Side-chain swaps in an antibody against NEQ431

The target is UPF0215 protein NEQ431 from Nanoarchaeum equitans: MKKFARFIGIDDGYFVRNVHKKTKLIGAITKHTILDGVLSREITIDGDDVSEKIIDMIKNSNHYYQIRGIILYGITFAGFNIADVELIYKNLGLPIIIVMERPPKDIFYKAIEKYKPNGIELIKKAGPIYKTKTPFGYTYYQVYGIDKDTASNIINNLAIVSKIPEPARVAHMIARGVTKGDSSKPRAGGDSNPGPAG

The starting antibody Fv, numbered sequentially along each chain, is: VH: QVQLQESGPGLVKPSETLSLTCTVSGGSISDYYVHWVRQAPGKGLEWLGVIYYSGSTDYNTPFTSRLTISVDTSKNQFSLKLSSVTAADTAVYYCARDETVREYGSGYIWEGYFDYWGQGTLVTVSS VL: EIVLTQSPDFQSVTPKEKVTITCRASQSIGSYIHWYQQKPDQSPKLLIKYASESFSGIPSRFSGSGSGTDFTLTINSLEAEDAATYYCQQSNSWPYTFGQGTKLEIK

Structure prediction before any mutation:
Amino acid sequence: MKKFARFIGIDDGYFVRNVHKKTKLIGAITKHTILDGVLSREITIDGDDVSEKIIDMIKNSNHYYQIRGIILYGITFAGFNIADVELIYKNLGLPIIIVMERPPKDIFYKAIEKYKPNGIELIKKAGPIYKTKTPFGYTYYQVYGIDKDTASNIINNLAIVSKIPEPARVAHMIARGVTKGDSSKPRAGGDSNPGPAG
Amino acid sequence: QVQLQESGPGLVKPSETLSLTCTVSGGSISDYYVHWVRQAPGKGLEWLGVIYYSGSTDYNTPFTSRLTISVDTSKNQFSLKLSSVTAADTAVYYCARDETVREYGSGYIWEGYFDYWGQGTLVTVSS
Amino acid sequence: EIVLTQSPDFQSVTPKEKVTITCRASQSIGSYIHWYQQKPDQSPKLLIKYASESFSGIPSRFSGSGSGTDFTLTINSLEAEDAATYYCQQSNSWPYTFGQGTKLEIK
Repeated sequence: MKKFARFIGIDDGYFVRNVHKKTKLIGAITKHTILDGVLSREITIDGDDVSEKIIDMIKNSNHYYQIRGIILYGITFAGFNIADVELIYKNLGLPIIIVMERPPKDIFYKAIEKYKPNGIELIKKAGPIYKTKTPFGYTYYQVYGIDKDTASNIINNLAIVSKIPEPARVAHMIARGVTKGDSSKPRAGGDSNPGPAG
Repeated sequence: QVQLQESGPGLVKPSETLSLTCTVSGGSISDYYVHWVRQAPGKGLEWLGVIYYSGSTDYNTPFTSRLTISVDTSKNQFSLKLSSVTAADTAVYYCARDETVREYGSGYIWEGYFDYWGQGTLVTVSS
Repeated sequence: EIVLTQSPDFQSVTPKEKVTITCRASQSIGSYIHWYQQKPDQSPKLLIKYASESFSGIPSRFSGSGSGTDFTLTINSLEAEDAATYYCQQSNSWPYTFGQGTKLEIK
């Protein structure tokens, strides 16, 4: 039955801080690795509304009772709009897996302390960062409402083209496509970022 | 491709203000940070500070009272001013690009490496 | 402030030899170390990012490894054009810091 389980991957779209006030929040629902639905909301850049928007988007969808887990592409959305995994879990009853390409740098935590100090508590609620090996390298993750070994298996079952699981990877591509007009990352010097392929 | 080019006076008198400009061409500056790094003759590299295109800055601690980094987004130009210079400030000054990267999701911060450097400009502090 | 200590400060090497340069951080920096090559009168050139990821266009003879506090840059089968000064740089914490450099010369 795990092969046919539905997951929702969540990510936000392109934005320019100090220019845009809002960006898109995308939920990509997959049946295993096949896209089965797309949900959208808007969230405030550097705001506090991402948790409410995630809850509203999922709870008011036709897919709510079929979704078995939430895969967040990082804990931050639209800059420093930080997900409250405890609140999300309490309202939806769904396990949460946060995925990322690398553990955060020390300077990221310093930036939160300086610019979004109430976000430190939200980050602490997400618990320790684990890593799991995939065919595409190490994926770093946190869990809420699910044990780390089960989450590792889910990540490996859903990571088929990159170390980021398909629900989150597809959510990212859709979010960038609808906000920037092209899901591809602008070409820079070399292959420096192992994030989702465009 | 992205190119960075430093410009400014090569000679500055002690106690005066060193002023340099970094002009960025071949891309939008909204997608990366510009750092300033210097190298005294025959010495290693020293990081001075960083500016984001929005004007946010972080400075290396010894320079916080003397250093100002600014940006003019309409000209794709970054500026460095170092006040009250001494002979110890004689160096080649570089501007360097640090691309923005997603951190822990959408918290855009620094990649942390410098993929493009200007050619550097020597500034000599001499009476 | 994170201090990066490179070893050796200087090495005279024969072409086609394997060269290893080390960089030790004063505290753990994960994999947030980067390696640069600087030839006389030139700007630094990025070789390796994130400890082990080769930058675009860099010859395959250059490789990096390590995590935490101990890092290495390896040049397999050194070429004459590799005579330069090599720097490690950390980006885990402010301020960014560089190692003191390792100068390679050809015998």

All structures and binding effects here are computed predictions, and none comes from an experiment.

Heavy-chain Asp58 grazes target Lys114, heavy-chain Arg97 has no lasting contact, and the heavy-chain Gly107 backbone hydrogen-bonds to target Thr76. Could Asp58Trp, Arg97Met and Gly107Asn together cost the binder some grip?

Yes, the predicted grip loosens greatly, and the parent sequence stays. No reliable pose emerges, so contacts cannot show which swap is responsible.

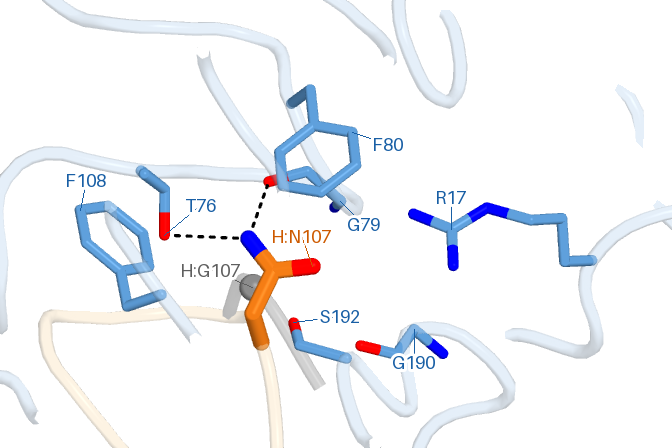
Heavy-chain Gly107Asn near target Thr76, Gly79 and Phe80, with the old side chain gray, the new one orange and target residues blue. Each close-up shows one of several predicted models, with close polar atoms joined by dashes; the text counts only contacts that most of the models share.

Heavy-chain Tyr108, in the CDR-H3 loop, rests against target Phe15. What does Tyr108Trp do to binding?

Nothing notable is predicted, and the swap is dropped. The larger ring meets target Arg17, Gly79 and Phe80, but the pose shifts and heavy-chain Glu103 loses contacts, perhaps cancelling any gain.

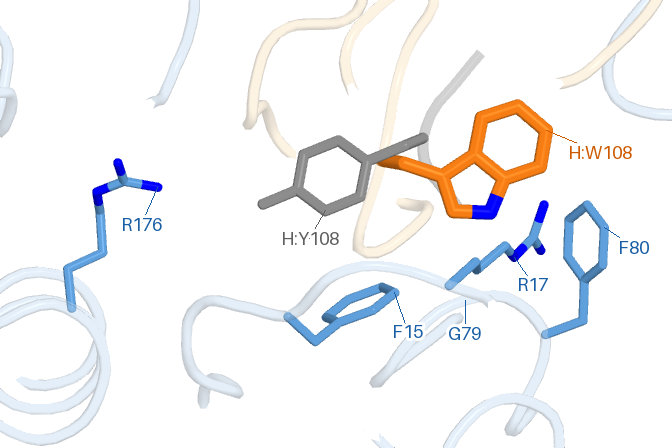
Heavy-chain Tyr108Trp with target Phe15, Arg17, Gly79 and Phe80.

Heavy-chain Ser54, in CDR-H2, brushes target Asn18. Is Ser54Glu expected to keep, gain or lose binding?

It is expected to gain, and this variant becomes the parent sequence. Glutamate lies against target Arg17 and Asn18. The binder also resettles, with heavy-chain Ser30 hydrogen-bonding to target Tyr14 and heavy-chain Asp31 forming a salt bridge with target Lys180, so the benefit may be indirect.

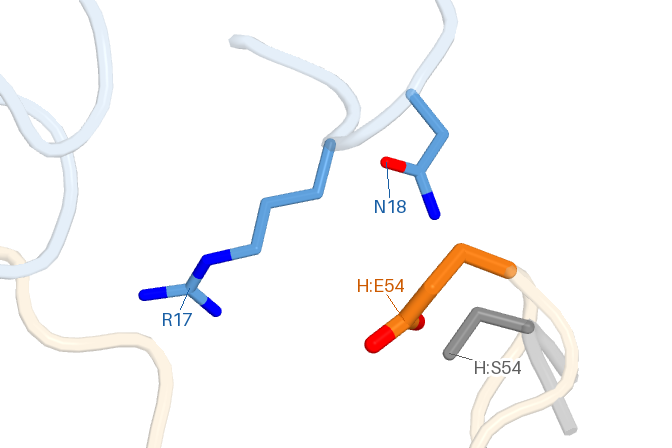
Heavy-chain Ser54Glu with target Arg17 and Asn18.

Heavy-chain Arg102, in CDR-H3, forms salt bridges with target Asp11 and Asp12 and touches target His172. Is it true that the Arg102His variant binds more poorly than the parent sequence?

No, predicted binding is comparable, though the swap is not kept. In a shifted pose, histidine trades the salt bridges for contact with target Phe15 and a backbone hydrogen bond to target Arg176, which may compensate.

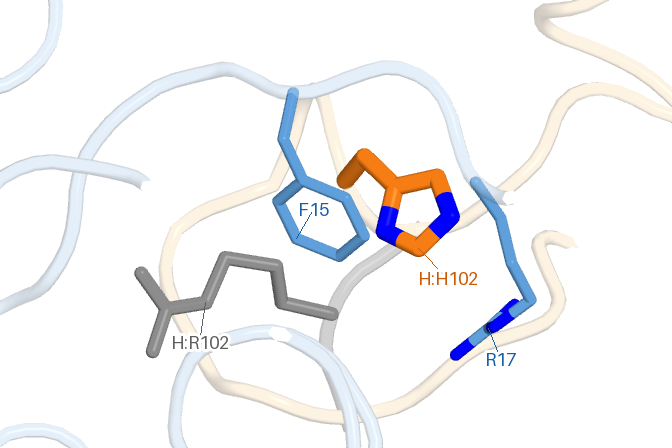
Heavy-chain Arg102His with target Phe15 and Arg17, the old binder overlaid on the new pose.

Would heavy-chain Arg102Lys, at that same salt-bridging position, help or hurt the interaction?

It is predicted to help, and it is carried forward. Lysine keeps the bridges to target Asp11 and Asp12 and nestles against target Tyr73. Its slimmer charged tip may fit this acidic site better than arginine's broad one.

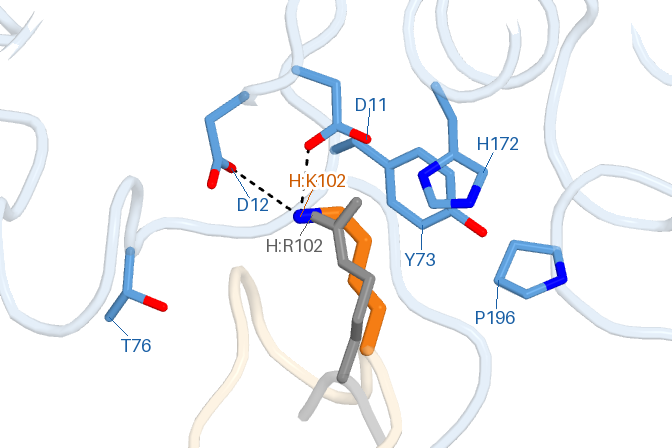
Heavy-chain Arg102Lys with target Asp11, Asp12, Tyr73 and His172.

Heavy-chain Glu54 touches target Asn18, while the heavy-chain Thr100 backbone hydrogen-bonds to target Lys185, which heavy-chain Val101 skims. After Glu54Ser, Thr100Val and Val101Thr, how well does this binder bind?

About as well as before, by prediction, so the parent sequence stands. The pose moves, position 100 loses its bond, and the other new residues make only glancing contact. The contacts do not explain why this costs so little.

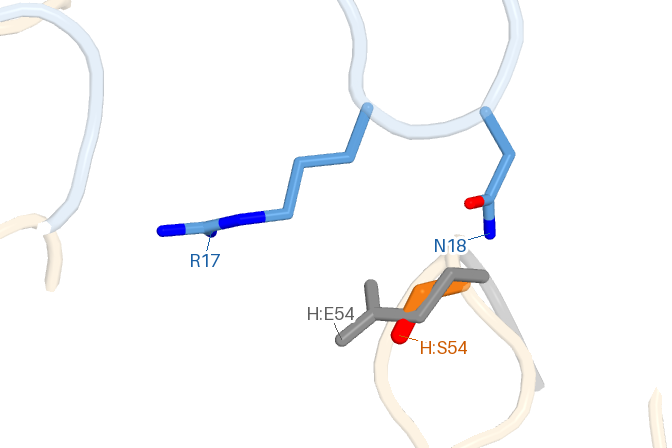
Heavy-chain Glu54Ser with target Arg17 and Asn18.

Could heavy-chain Thr100Glu, at the residue bonded to target Lys185, loosen the binder's grip?

No, the modelled grip stays as before, and the swap is set aside. The bond survives, probably because it uses the binder's backbone, which glutamate also supplies.

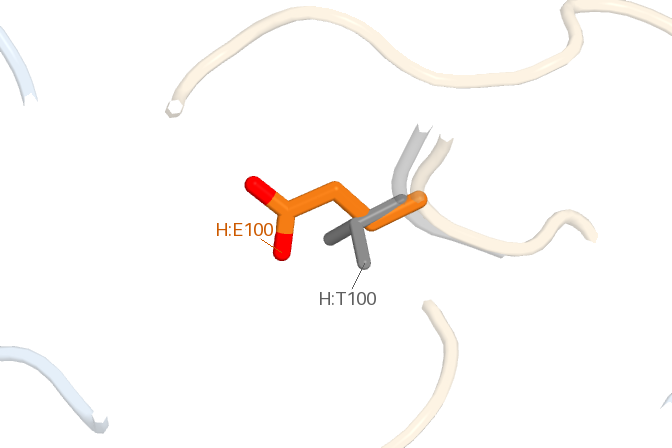
Heavy-chain Thr100Glu, with no target residue close enough to draw.

Heavy-chain Thr100 and Val101 sit by target Lys185, and heavy-chain Tyr108 touches target Phe15, Arg17 and Gly79. What do Thr100Glu, Val101Thr and Tyr108Trp together do to binding?

Predicted binding holds steady, and none is kept. In a new pose, Glu100 and Thr101 of the heavy chain hydrogen-bond with target Ser192 and Asn193, and tryptophan reaches target Tyr14 and Pro194. The salt bridge to target Lys180 is lost, and the new contacts with the target's probably flexible tail may be worth little.

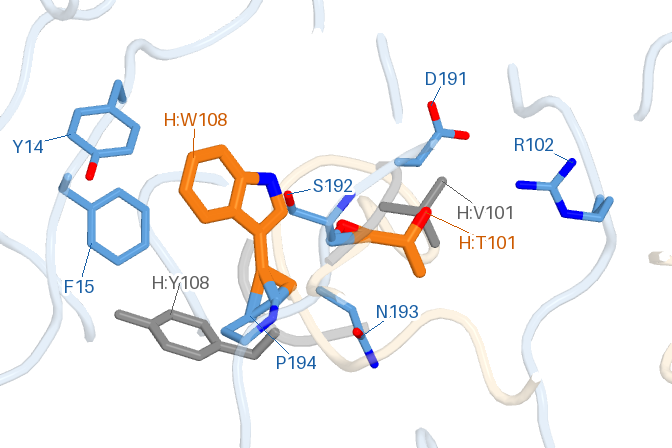
Heavy-chain Tyr108Trp and Val101Thr with target Tyr14, Phe15, Ser192 and Asn193.

Heavy-chain Tyr104 lies among target Ile75, Met100, Pro104 and Phe108 and hydrogen-bonds to target Gln142, whereas light-chain Lys49, in the framework, has no stable contact. Should Tyr104Met with Lys49Leu keep, gain or lose binding?

The pair is expected to keep it, and is not adopted. The binder shifts, methionine finds target Asp11, Tyr73, Gly74 and Glu101, and leucine stays unengaged. The flexible methionine may make up for the ring by packing elsewhere.

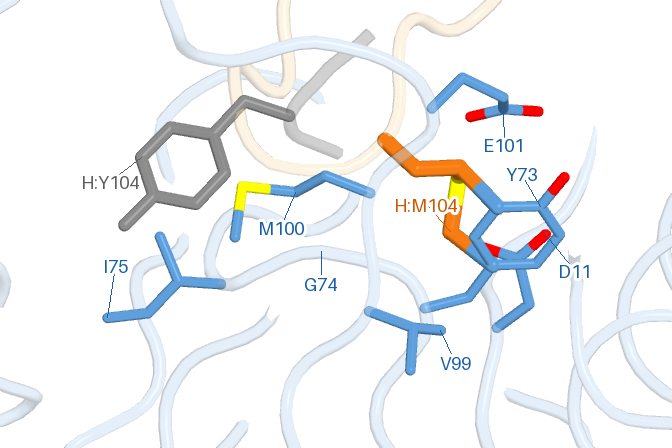
Heavy-chain Tyr104Met with target Asp11, Tyr73, Gly74 and Glu101.

Heavy-chain Glu54 touches target Asn18, and heavy-chain Trp110 leans on target Ile107 while its backbone bonds to target Lys105. Would Glu54Ser with Trp110Phe help or hurt?

They help in the prediction, and both enter the parent sequence. Serine only brushes target Asn18, and phenylalanine keeps the backbone bond but leaves target Ile107. Heavy-chain Ser106 gains a backbone bond with target Gly79. A smaller ring may let CDR-H3 settle, but neither swap is tested alone here.

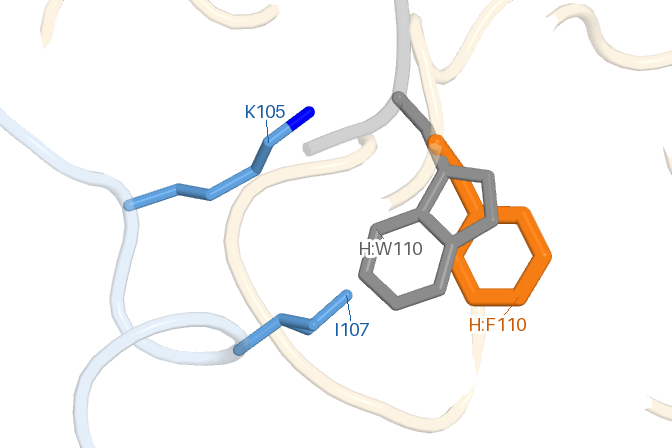
Heavy-chain Trp110Phe with target Lys105 and Ile107.

Heavy-chain Glu99 forms a salt bridge with target Lys185, heavy-chain Val101 has no regular partner, and heavy-chain Tyr108 touches target Phe15. After Glu99Ser, Val101Thr and Tyr108Trp, how well does the binder bind?

Computed binding is about the same, and the parent sequence remains. The new residues only graze the target, suggesting that the lost salt bridge matters little.

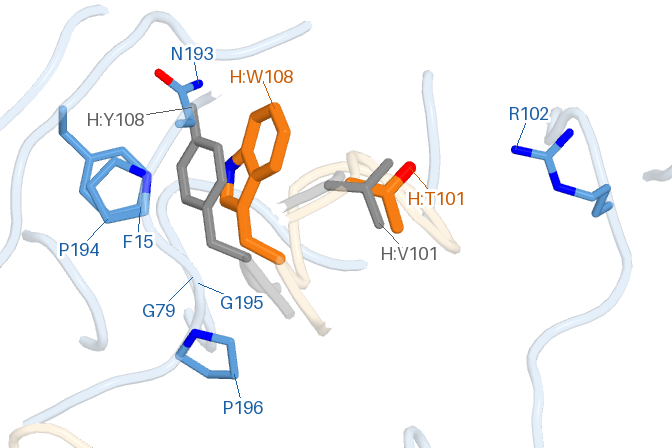
Heavy-chain Tyr108Trp and Val101Thr with target Phe15, Gly79 and Arg102.

Heavy-chain Tyr108 rests on target Phe15, and the heavy-chain Phe110 backbone bonds to target Lys105. Could Tyr108Leu with Phe110Trp cost some grip?

Yes, the predicted grip loosens, and both are discarded. The pose changes, with leucine against target Ile107 and Phe108 and tryptophan against target Ile107 and Asn193, while heavy-chain Ser30 and Asp31 lose their holds on target Val16 and Tyr14. Either the missing ring at 108 or the bulkier one at 110 could be the cause.

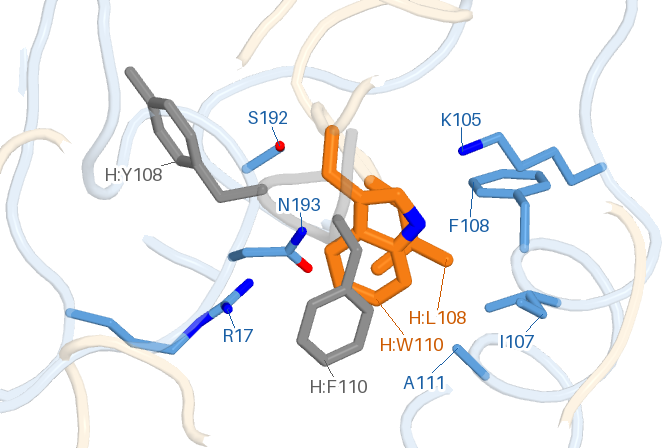
Heavy-chain Tyr108Leu and Phe110Trp with target Lys105, Ile107 and Phe108.

Heavy-chain Gly107 hydrogen-bonds through its backbone to target Thr76. What does Gly107Glu do to binding?

It slightly strengthens predicted binding and is kept. Glutamate merely skims target Tyr14 and Phe15, and heavy-chain Ser106 loses contacts, but heavy-chain Tyr108 now reaches target Phe80 and Tyr115. The small gain may come from repacking its neighbors.

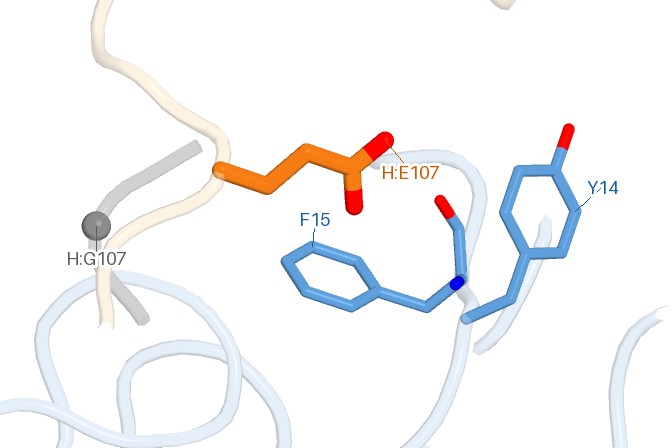
Heavy-chain Gly107Glu with target Tyr14 and Phe15, the old binder overlaid on the new pose.

Heavy-chain Ser30, in CDR-H1, contacts target Tyr14 and Val16, heavy-chain Ser56 grazes target Tyr115, and heavy-chain Tyr108 touches target Arg17, Phe80 and Tyr115. Are Ser30Thr, Ser56Asp and Tyr108Trp together expected to keep, gain or lose binding?

They are expected to keep it, leaving the parent sequence unchanged. Threonine's hydroxyl preserves serine's role, aspartate still only grazes target Tyr115, and tryptophan moves to target Tyr14 and Phe15 as the pose shifts. This looks like an even exchange of aromatic partners.

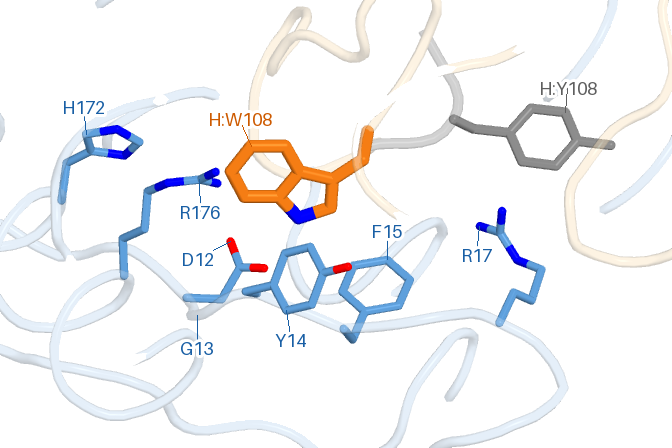
Heavy-chain Tyr108Trp with target Tyr14, Phe15 and Arg17.

Would heavy-chain Ser56Asp alone, at that light contact with target Tyr115, help or hurt?

Neither, by prediction, and serine stays. Aspartate hydrogen-bonds to target Tyr115, but heavy-chain Lys102 loses its bridge to target Asp12, possibly offsetting the new bond.

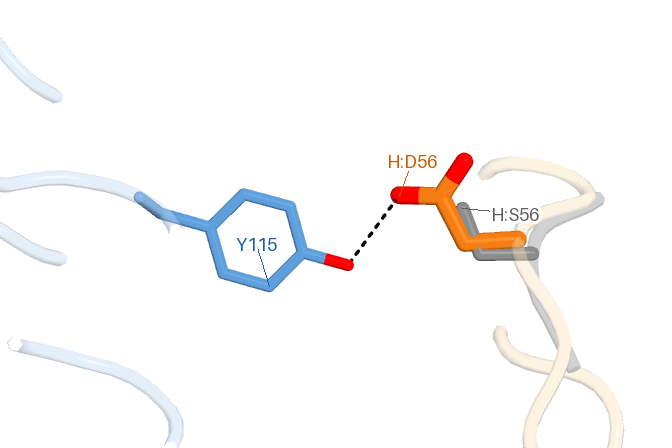
Heavy-chain Ser56Asp with target Tyr115.

Heavy-chain Tyr108 still lies against target Arg17, Phe80 and Tyr115. After Tyr108Trp alone, how well does this binder bind?

About as well as before in the model, so tyrosine stays. Tryptophan bonds to the target Gly79 backbone and touches target Phe80, Phe108 and Ala111. This trial also loses the bridge to target Asp12, which may balance the added packing.

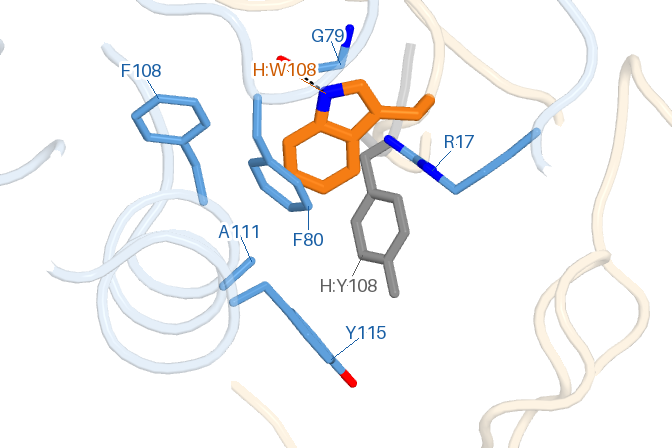
Heavy-chain Tyr108Trp with target Gly79, Phe80, Phe108 and Ala111.

The best design overall carries heavy-chain Arg102Lys, Gly107Glu and Trp110Phe. It is predicted to bind far better than the start, with moderate confidence in its modelled interface. Its sequence is: VH: QVQLQESGPGLVKPSETLSLTCTVSGGSISDYYVHWVRQAPGKGLEWLGVIYYSGSTDYNTPFTSRLTISVDTSKNQFSLKLSSVTAADTAVYYCARDETVKEYGSEYIFEGYFDYWGQGTLVTVSS VL: EIVLTQSPDFQSVTPKEKVTITCRASQSIGSYIHWYQQKPDQSPKLLIKYASESFSGIPSRFSGSGSGTDFTLTINSLEAEDAATYYCQQSNSWPYTFGQGTKLEIK

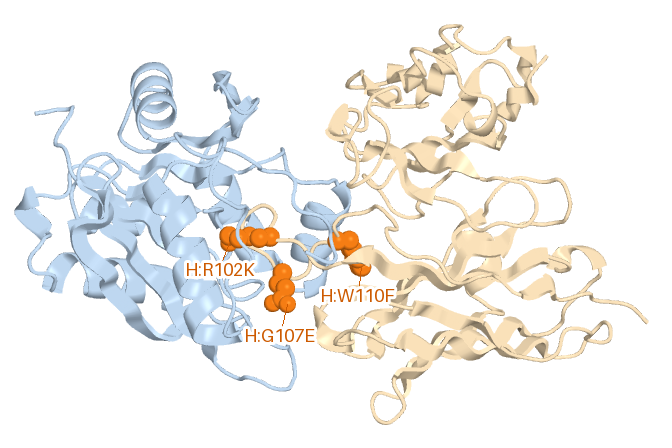
The final complex, with the target pale blue, the binder pale orange and side chains changed from the start as orange spheres.

What does this target want from a binder? The predictions favor an interface carried by CDR-H3, with lysine at heavy-chain 102 facing target Asp11, Asp12 and Tyr73. They lean toward phenylalanine over tryptophan at heavy-chain 110, though that swap is never isolated, and slightly toward glutamate at 107. Heavy-chain 108 accepts tyrosine or tryptophan, and tyrosine at 104 fills a hydrophobic patch, although methionine appears tolerated.

Other contacts in the final model go untested: heavy-chain Asp31 and Glu103 pair with target Lys180 and Lys105, light-chain Glu53 pairs with target Arg102, and light-chain Trp94 and Tyr96 cover target Ile107.

The predictions give no reward for extra contacts with the target's tail. They disfavor heavy-chain Tyr108Leu combined with Phe110Trp and, most strongly, heavy-chain Asp58Trp, Arg97Met and Gly107Asn together.